# Design review: an antibody Fv against a PIN domain-containing protein

Target, a PIN domain-containing protein: MNEERYLLDNNALSHLTAPQRSSTFFYDRCHLPSEIVYEAQGYPDANEFKNVEYPTTSRVLSHLSAVMATVPADDISLVNLYSNKGAADPMLIACALDGMEEAASHLWGPTWVVVSNDHAVRAKATELGVESCTREEFLAKTKDQWK

Starting Fv, with heavy (HC) and light (LC) chains each numbered sequentially: VH: EVQLVESGGGLVQPGGSLRLSCAASGFTSPVSRDNWVRQAPGKGLEWVGEIKSEVFKGTTHYAESVKGRFTISRDDSKNSLYLQMNSLKTEDTAVYYCARIQPNEKTPGGKRLYGLPWGQGTTVTVSS VL: DIVMTQTPLSLSVTPGQPASISCKSSQSLVHSDGYTHLNWVLQKPGQSPQRLIYEVSNRFSGVPDRFSGSGSGTDFTLKISRVEAEDVGVYYCMQNLDGWTFGQGTKLEIK

Computed backbone of the complex, before any changes:
Amino acid sequence: MNEERYLLDNNALSHLTAPQRSSTFFYDRCHLPSEIVYEAQGYPDANEFKNVEYPTTSRVLSHLSAVMATVPADDISLVNLYSNKGAADPMLIACALDGMEEAASHLWGPTWVVVSNDHAVRAKATELGVESCTREEFLAKTKDQWK
Amino acid sequence: EVQLVESGGGLVQPGGSLRLSCAASGFTSPVSRDNWVRQAPGKGLEWVGEIKSEVFKGTTHYAESVKGRFTISRDDSKNSLYLQMNSLKTEDTAVYYCARIQPNEKTPGGKRLYGLPWGQGTTVTVSS
Amino acid sequence: DIVMTQTPLSLSVTPGQPASISCKSSQSLVHSDGYTHLNWVLQKPGQSPQRLIYEVSNRFSGVPDRFSGSGSGTDFTLKISRVEAEDVGVYYCMQNLDGWTFGQGTKLEIK
């Protein structure tokens, strides 16, 4: 019924319970960029995250390059080495753009939604035509779907 | 709503060149694929080629009948699409339409539909 | 080269009666992603083409529910349950699996 697909950052993933991460909804509707899968190696169910990986293909990397080309050289809000959050956040948007490129070839597709509490990530998503929401919004709209 | 308006059509001799334009206005999306489609007098529709928006690297693909002679380009700062036609033949005589694929409405179930608006067409006549 | 073949090429229909248009492709339009790349467009007299049906059976917004599409693989059908005067024009099936290819068109007229 729900045709939305969610790209989760570390923060969103960390707020899911183990039953939620083993649900059919998680496997069918949630996706993790490869970098998030790598960073989540410490979870007891980390081996299962491969099943929801959004793979890092050449097309995804091309979108990442395009995303980064839109970031002014003096703007550290999206990529900030001091916060240790720089590498994963633009990849969320790149994966969403990859999914949208696929959907355009069919004239329809799932809505790809970037889930992040980072305002700079959501602002960049909006600029590039990518839908996004906060973790709180995501959990609220999906509360009855975790079976 | 996006509107598309073609221009630049006219009369040209075989072997000549012509450049068509398609201006987009209204709601536009950074996620798009633009197409040229032509229709010879009294005939059906024939796809000419496509170009993707800059977020998709601006890649192009052409029908075999025009490959090597026609070039599609776009200028996202002007919301414009172009068709450069070289080495024109009499069989290139047609009304040329632009058509854009871009995100449109979302269904209640969260499916994203992509629109396919068409322009009004511009006429190219290749005749000696 | 994917060839799209429509039948009939012309239809004359009494208002209120059904119409059916067949489209056959020279090869399967099913992509490895599971989607079938078959669409229908309508060109009304003196107008540019307009969208009608995407992925075999899905109506674009604003398309009346009297229009329906069906089929699979290489064989597809567009049906109009009750033809109205505003439905006159040329109907094209279109594949978008590998570039675009249109059928020859089916001209619908009112008797």
């Amino acid at each position: 019924m729900n045709e939305e697909r969610y790209l989760l950052d570390n923060n969103a993933l960390s707020h899911l319970t183990a039953p939620q991460r083993s649900s059919t909804f998680f496997y069918d509707r949630c996706h993790l960029p490869s970098e998030i899968v790598y960073e989540a190696q410490g979870y007891p169910d980390a081996n299962e995250f491969k099943n929801v990986e959004y793979p890092t293909t050449s097309r995804v990397l091309s979108h990442l390059s395009a995303v980064m080309a839109t970031v002014p050289a003096d703007d550290i809000s999206l990529v900030n080495l001091y916060s240790n959050k720089g590498a994963a956040d633009p990849m969320l948007i790149a994966c969403a753009l990859d999914g949208m490129e696929e959907a355009a070839s069919h004239l329809w597709g799932p809505t790809w939604v970037v889930v992040s509490n980072d305002h700079a990530v959501r602002a960049k998503a909006t600029e590039l035509g990518v839908e996004s929401c906060t973790r709180e919004e995501f959990l609220a709209k999906t509360k009855d779907q975790w079976k | 709503e996006v509107q598309l308006v073609e221009s630049g059509g006219g009369l040209v001799q075989p072997g000549g060149s012509l450049r068509l334009s398609c201006a987009a206005s209204g709601f536009t999306s950074p996620v798009s694929r633009d197409n040229w489609v032509r229709q010879a007098p009294g005939k059906g529709l024939e796809w000419v080629g496509e170009i993707k928006s800059e977020v998709f690297k601006g890649t192009t693909h052409y029908a075999e009948s025009v490959k090597g002679r026609f070039t599609i380009s776009r200028d996202d700062s002007k919301n414009s699409l172009y068709l450069q036609m070289n080495s024109l033949k009499t069989e290139d005589t047609a009304v040329y339409y632009c058509a854009r694929i871009q995100p449109n409405e979302k269904t209640p179930g969260g499916k994203r539909l992509y629109g396919l608006p068409w322009g009004q067409g511009t006429t190219v006549t290749v005749s000696s | 080269d994917i060839v799209m073949t429509q039948t009939p090429l012309s239809l004359s229909v009494t208002p209120g009666q059904p119409a059916s248009i067949s489209c056959k492709s020279s090869q399967s339009l099913v992509h490895s992603d599971g989607y079938t790349h078959l669409n229908w467009v309508l060109q009304k007299p003196g107008q540019s083409p307009q969208r009608l049906i995407y992925e075999v059976s899905n109506r674009f917004s604003g398309v009346p529910d009297r229009f329906s599409g069906s089929g699979s693989g290489t064989d597809f059908t567009l049906k109009i349950s009750r033809v109205e005067a505003e439905d006159v024009g040329v109907y094209y099936c279109m594949q978008n699996l590998d570039g675009w290819t249109f059928g020859q068109g089916t001209k619908l007229e009112i008797k």

All structures and binding changes here were predicted by computation, not measured.

## 1. HC G109A and LC E55L

HC G109 made a backbone hydrogen bond with target E3, while LC E55 lay against target W108 and hydrogen-bonded to it. The pair was expected to hurt greatly, and the starting design remained the incumbent. The variant could not be placed reliably, so contacts offered no explanation.

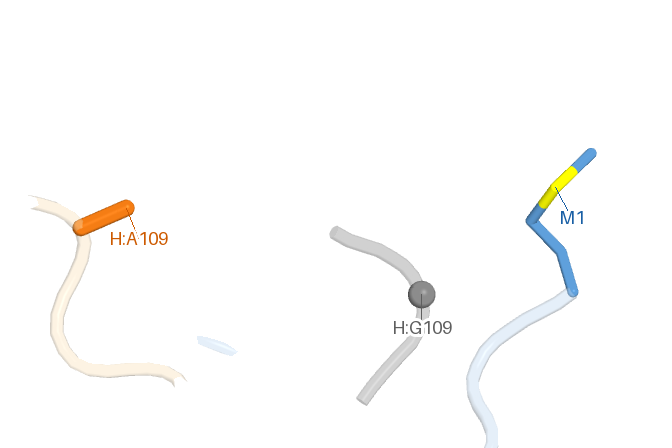
HC G109A near target M1, with the old side chain gray, the new one orange and the target blue. Here and below, any dashes link polar atoms that lie close in one sampled model; the text follows the consensus of the predictions, so the two can differ.

## 2. HC R33V/K111R

HC R33 touched target S105 and bonded to the E101 backbone; HC K111 rested on target E3 and W108. Superior by the score, this variant became the incumbent. HC V33 met target A104, while HC R111 had no stable partner. Contacts also shifted elsewhere, so the benefit may have come from the Fv settling differently.

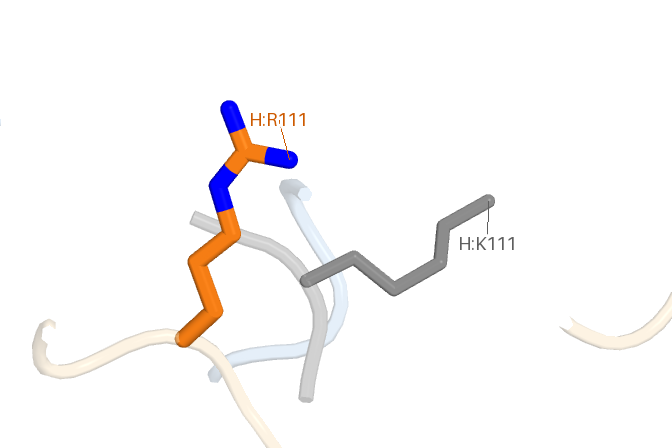
HC K111R, with no target residue near enough to draw.

## 3. LC H37Q/Y54L

LC H37 sat against target H106, and the framework residue LC Y54 against target W108. The substitutions were expected to hurt and were dropped. Both new side chains kept those partners, but perhaps fitted the target's rings less well than aromatics had.

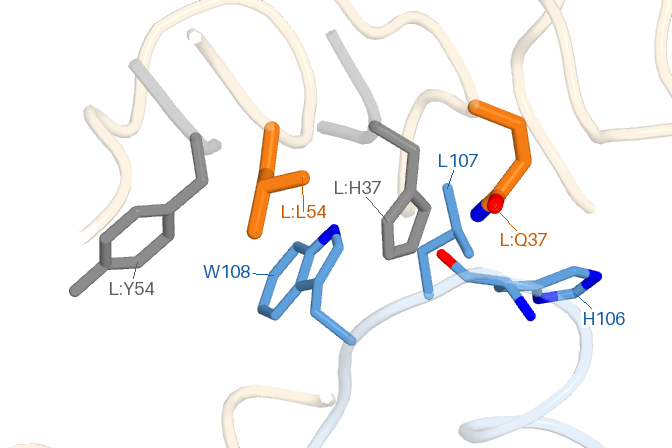
LC H37Q/Y54L with target H106, L107 and W108.

## 4. HC P103N/R112N and LC Y35E

In CDR-H3, P103 had no lasting contact and R112 grazed target W108 through T111; LC Y35 leaned on target W108. The result was inferior by the score. HC N103 stayed free, while HC N112 bonded to the target G109 backbone and touched T111. LC E35 still met target W108, where a carboxylate was plausibly a poor replacement for a ring.

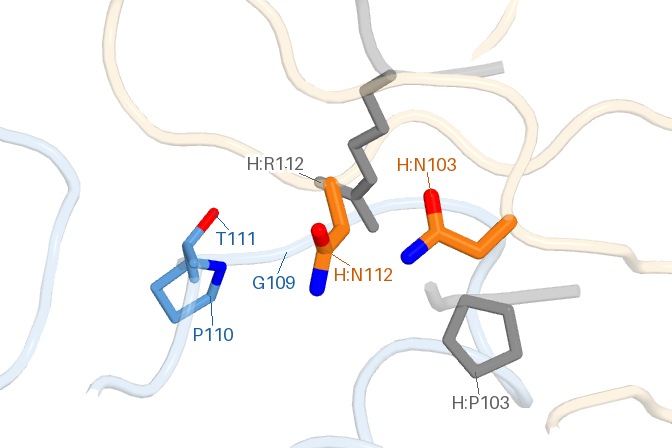
HC P103N/R112N with target G109, P110 and T111.

## 5. HC R112Y and LC Y35L

HC R112 again started in light contact with the target's W108 strand, with LC Y35 against W108 itself. This combination was expected to hurt. HC Y112 only brushed that tryptophan, and LC L35 lost steady contact. Removal of LC Y35, shared with step 4, was a likely but unisolated cause.

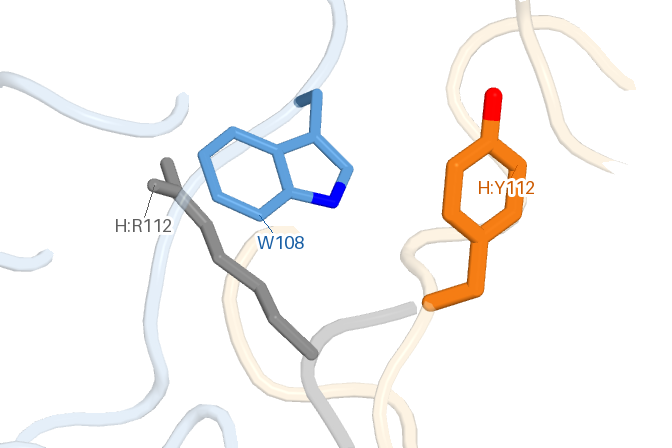
HC R112Y beside target W108.

## 6. HC I101F/L116F

Both CDR-H3 residues touched target L107, and HC I101 also reached target A104. By the score, the variant was inferior. The phenylalanines retained target L107, but HC F101 lost A104, suggesting that a bulky ring fitted this spot poorly.

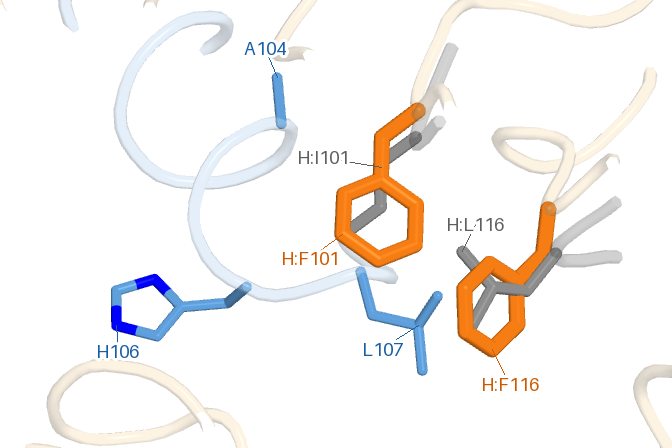
HC I101F/L116F with target A104, H106 and L107.

## 7. HC I101W/Y114M

HC I101 spanned target A104 and L107, while HC Y114 skimmed target W108. The change was expected to hurt, leaving the incumbent in place. HC W101 kept only target L107, and HC M114 found no stable partner. Excess bulk at HC 101, loss of the tyrosine, or both could have been responsible.

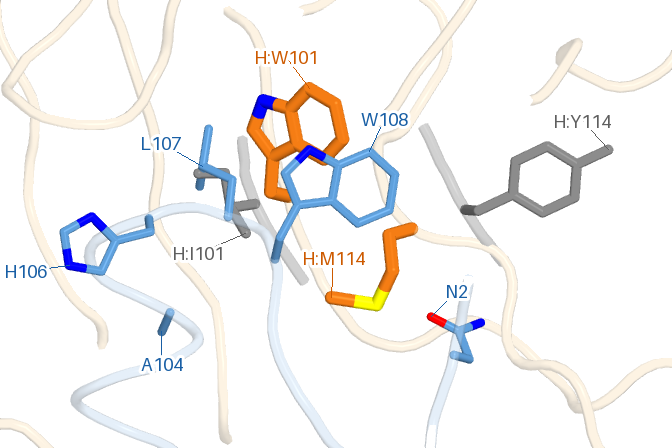
HC I101W/Y114M with target A104, H106, L107 and W108.

## 8. HC N104K and LC N39M

HC N104 had no persistent target contact; LC N39, in CDR-L1, touched target L107. The variant was about level by the score and was not kept. HC K104 remained unengaged, and LC M39 added target W108. Lost HC contacts with target M100, A104 and L107 may have offset that gain.

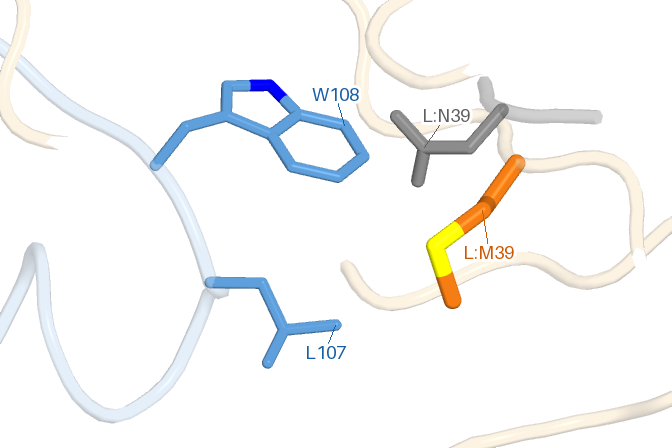
LC N39M beside target L107 and W108.

## 9. HC N104Q and LC D33V

HC N104 lacked a steady partner, and LC D33 only grazed target R5 and H106. Little difference was expected, so the incumbent stood. Neither new residue engaged the target, consistent with both positions being peripheral in this pose.

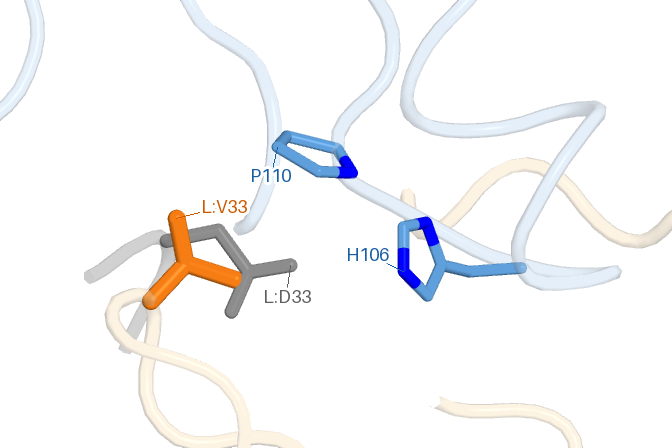
LC D33V near target H106 and P110.

## 10. HC V33R/Y114I

HC V33, in CDR-H1, rested on target A104, and HC Y114 lightly touched target W108. This variant was far inferior by the score, and no dependable pose emerged to explain why. Together with step 7, it suggested that HC Y114 mattered more than its slight contact implied.

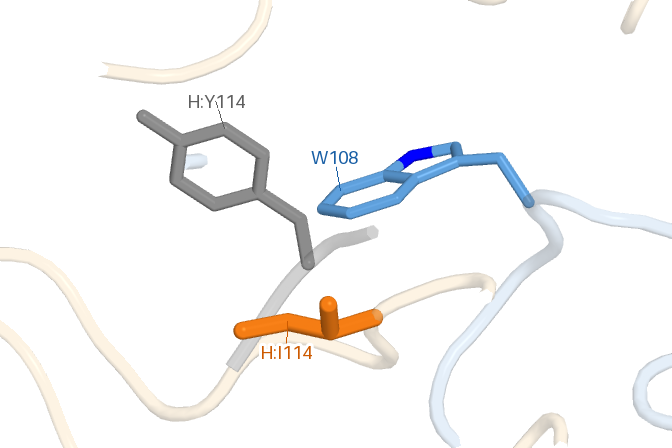
HC Y114I near target W108.

## 11. HC P30L/I101T

HC P30 lay against target G129, and HC I101 against target A104 and L107. The pair was expected to be roughly neutral and was not carried forward. HC L30 met target L128, while HC T101 only brushed the isoleucine's partners. A smaller residue at HC 101 seemed more tolerable than a larger one, although HC L30 may have compensated.

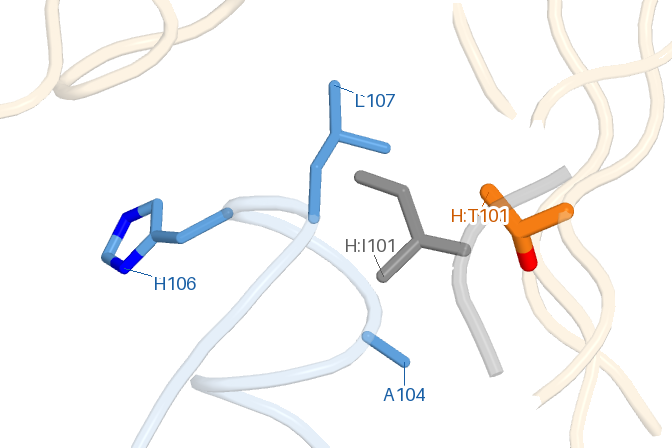
HC I101T with target A104, H106 and L107.

## 12. HC K57Q/G109N

HC K57, in CDR-H2, hydrogen-bonded to target S62; HC G109 had no stable contact in the incumbent. The substitutions were expected to help and were adopted. HC Q57 lay along the target helix at S62, H63 and A66, hydrogen-bonding to H63. HC N109 touched target M1 and paired with the E3 backbone, and HC G110 regained its backbone pairing with target T111. Neutral amides apparently suited these polar sites, though their contributions were not separated.

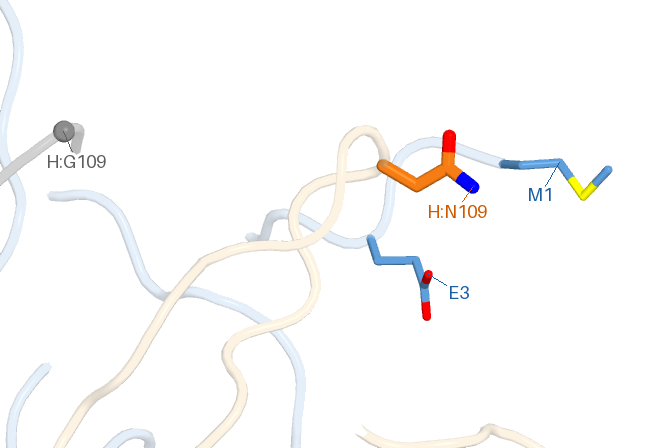
HC G109N beside target M1 and E3.

## 13. HC V33R/R112Q and LC D33S

HC V33 now only grazed target A104, and LC D33 had no steady partner. HC R112 paired with the target G109 backbone and formed a salt bridge with E131. The variant proved superior by the score and replaced the incumbent.

HC R33 met target S105, HC Q112 kept the backbone bond without the salt bridge, and LC S33 hydrogen-bonded to target H106. HC Y114 also bonded to the target M100 backbone. Serine may have helped by removing a negative charge that had initially sat near target E102. The result also argued against blaming HC V33R alone for step 10.

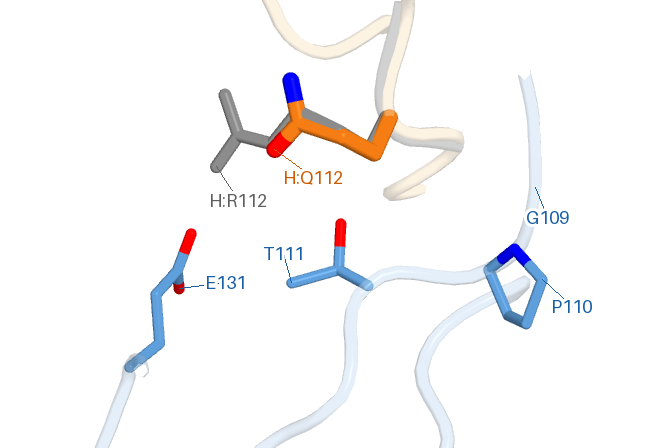
HC R112Q with target G109, P110, T111 and E131.

## 14. HC V31K/E54K/N109D

HC V31 touched target M100, HC E54 had no lasting contact, and HC N109 hydrogen-bonded to target M1 and E3. These substitutions were expected to hurt severely and were discarded. HC D109 placed a negative charge beside target E3, probably causing repulsion, while HC K54 stayed free. HC K31 kept target M100 and bonded to the G129 backbone, but neighboring HC P30 lost target L128 and G129.

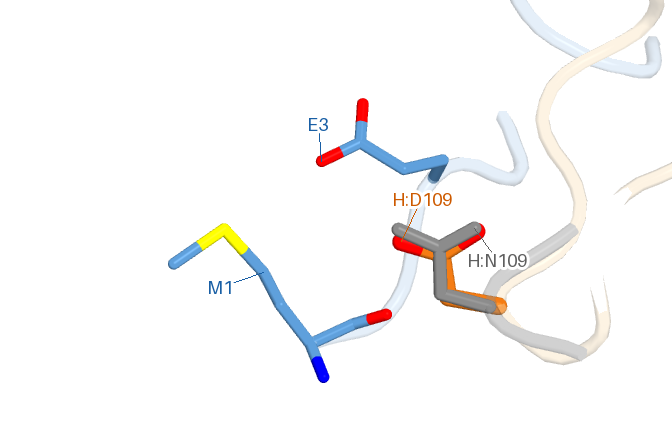
HC N109D beside target M1 and E3.

## 15. HC V31Y and LC Y54W/E55W

HC V31 sat on target M100, LC Y54 covered target L107 and W108, and LC E55 hydrogen-bonded to that tryptophan. By the score, the variant was far inferior to the incumbent. Both new tryptophans touched target W108, but the hydrogen bond was gone. HC Y31 bonded to the backbone of target L128 and G129, which HC P30 again lost. As in step 14, a larger residue at HC 31 may have displaced its neighbor.

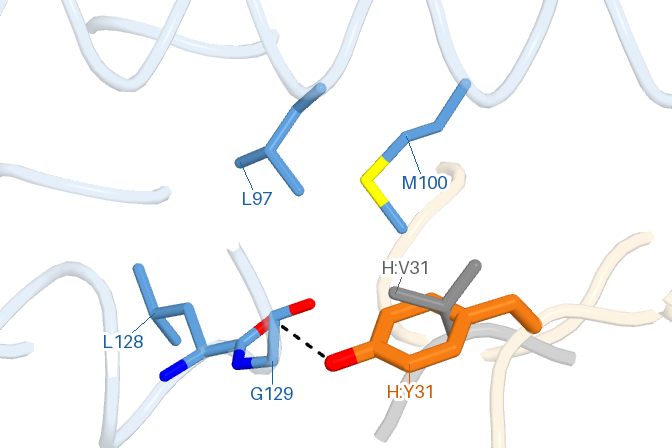
HC V31Y with target L97, M100, L128 and G129.

## The final design and what the target wants

The best design came from step 13 and was far superior to the start by the score. It carried HC K57Q/G109N/K111R/R112Q and LC D33S, with HC R33 restored.

Final sequence: VH: EVQLVESGGGLVQPGGSLRLSCAASGFTSPVSRDNWVRQAPGKGLEWVGEIKSEVFQGTTHYAESVKGRFTISRDDSKNSLYLQMNSLKTEDTAVYYCARIQPNEKTPNGRQLYGLPWGQGTTVTVSS VL: DIVMTQTPLSLSVTPGQPASISCKSSQSLVHSSGYTHLNWVLQKPGQSPQRLIYEVSNRFSGVPDRFSGSGSGTDFTLKISRVEAEDVGVYYCMQNLDGWTFGQGTKLEIK

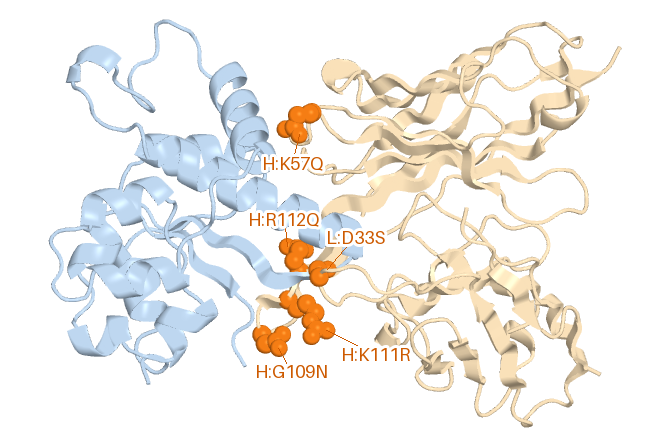
The whole final complex, with the target pale blue, the binder pale orange and side chains that differ from the start as orange spheres.

The predictions favored a CDR-H3 that followed the target backbone, with HC G110, Q112 and Y114 bonding to target T111, G109 and L107, respectively. Nearby acids were met by positive or neutral polar groups: HC K106 at target E4 and E131, and HC R111 and N109 at target E3.

Around target H106, L107 and W108, they favored the aromatics HC Y114 and LC Y35, H37 and Y54, supported by hydrogen bonds from LC S33 and E55. Compact nonpolar residues suited HC 31 and 101, against target M100 and L107. In CDR-H2, the preferred design offered Q57 to target H63 and K52 to target E101.

The predictions disfavored variants with bulk at HC 31 or 101, an acid at HC 109, a hydrophobic residue at LC 55, or replacements for those aromatics. Because every step combined substitutions, each single-position preference remained an inference.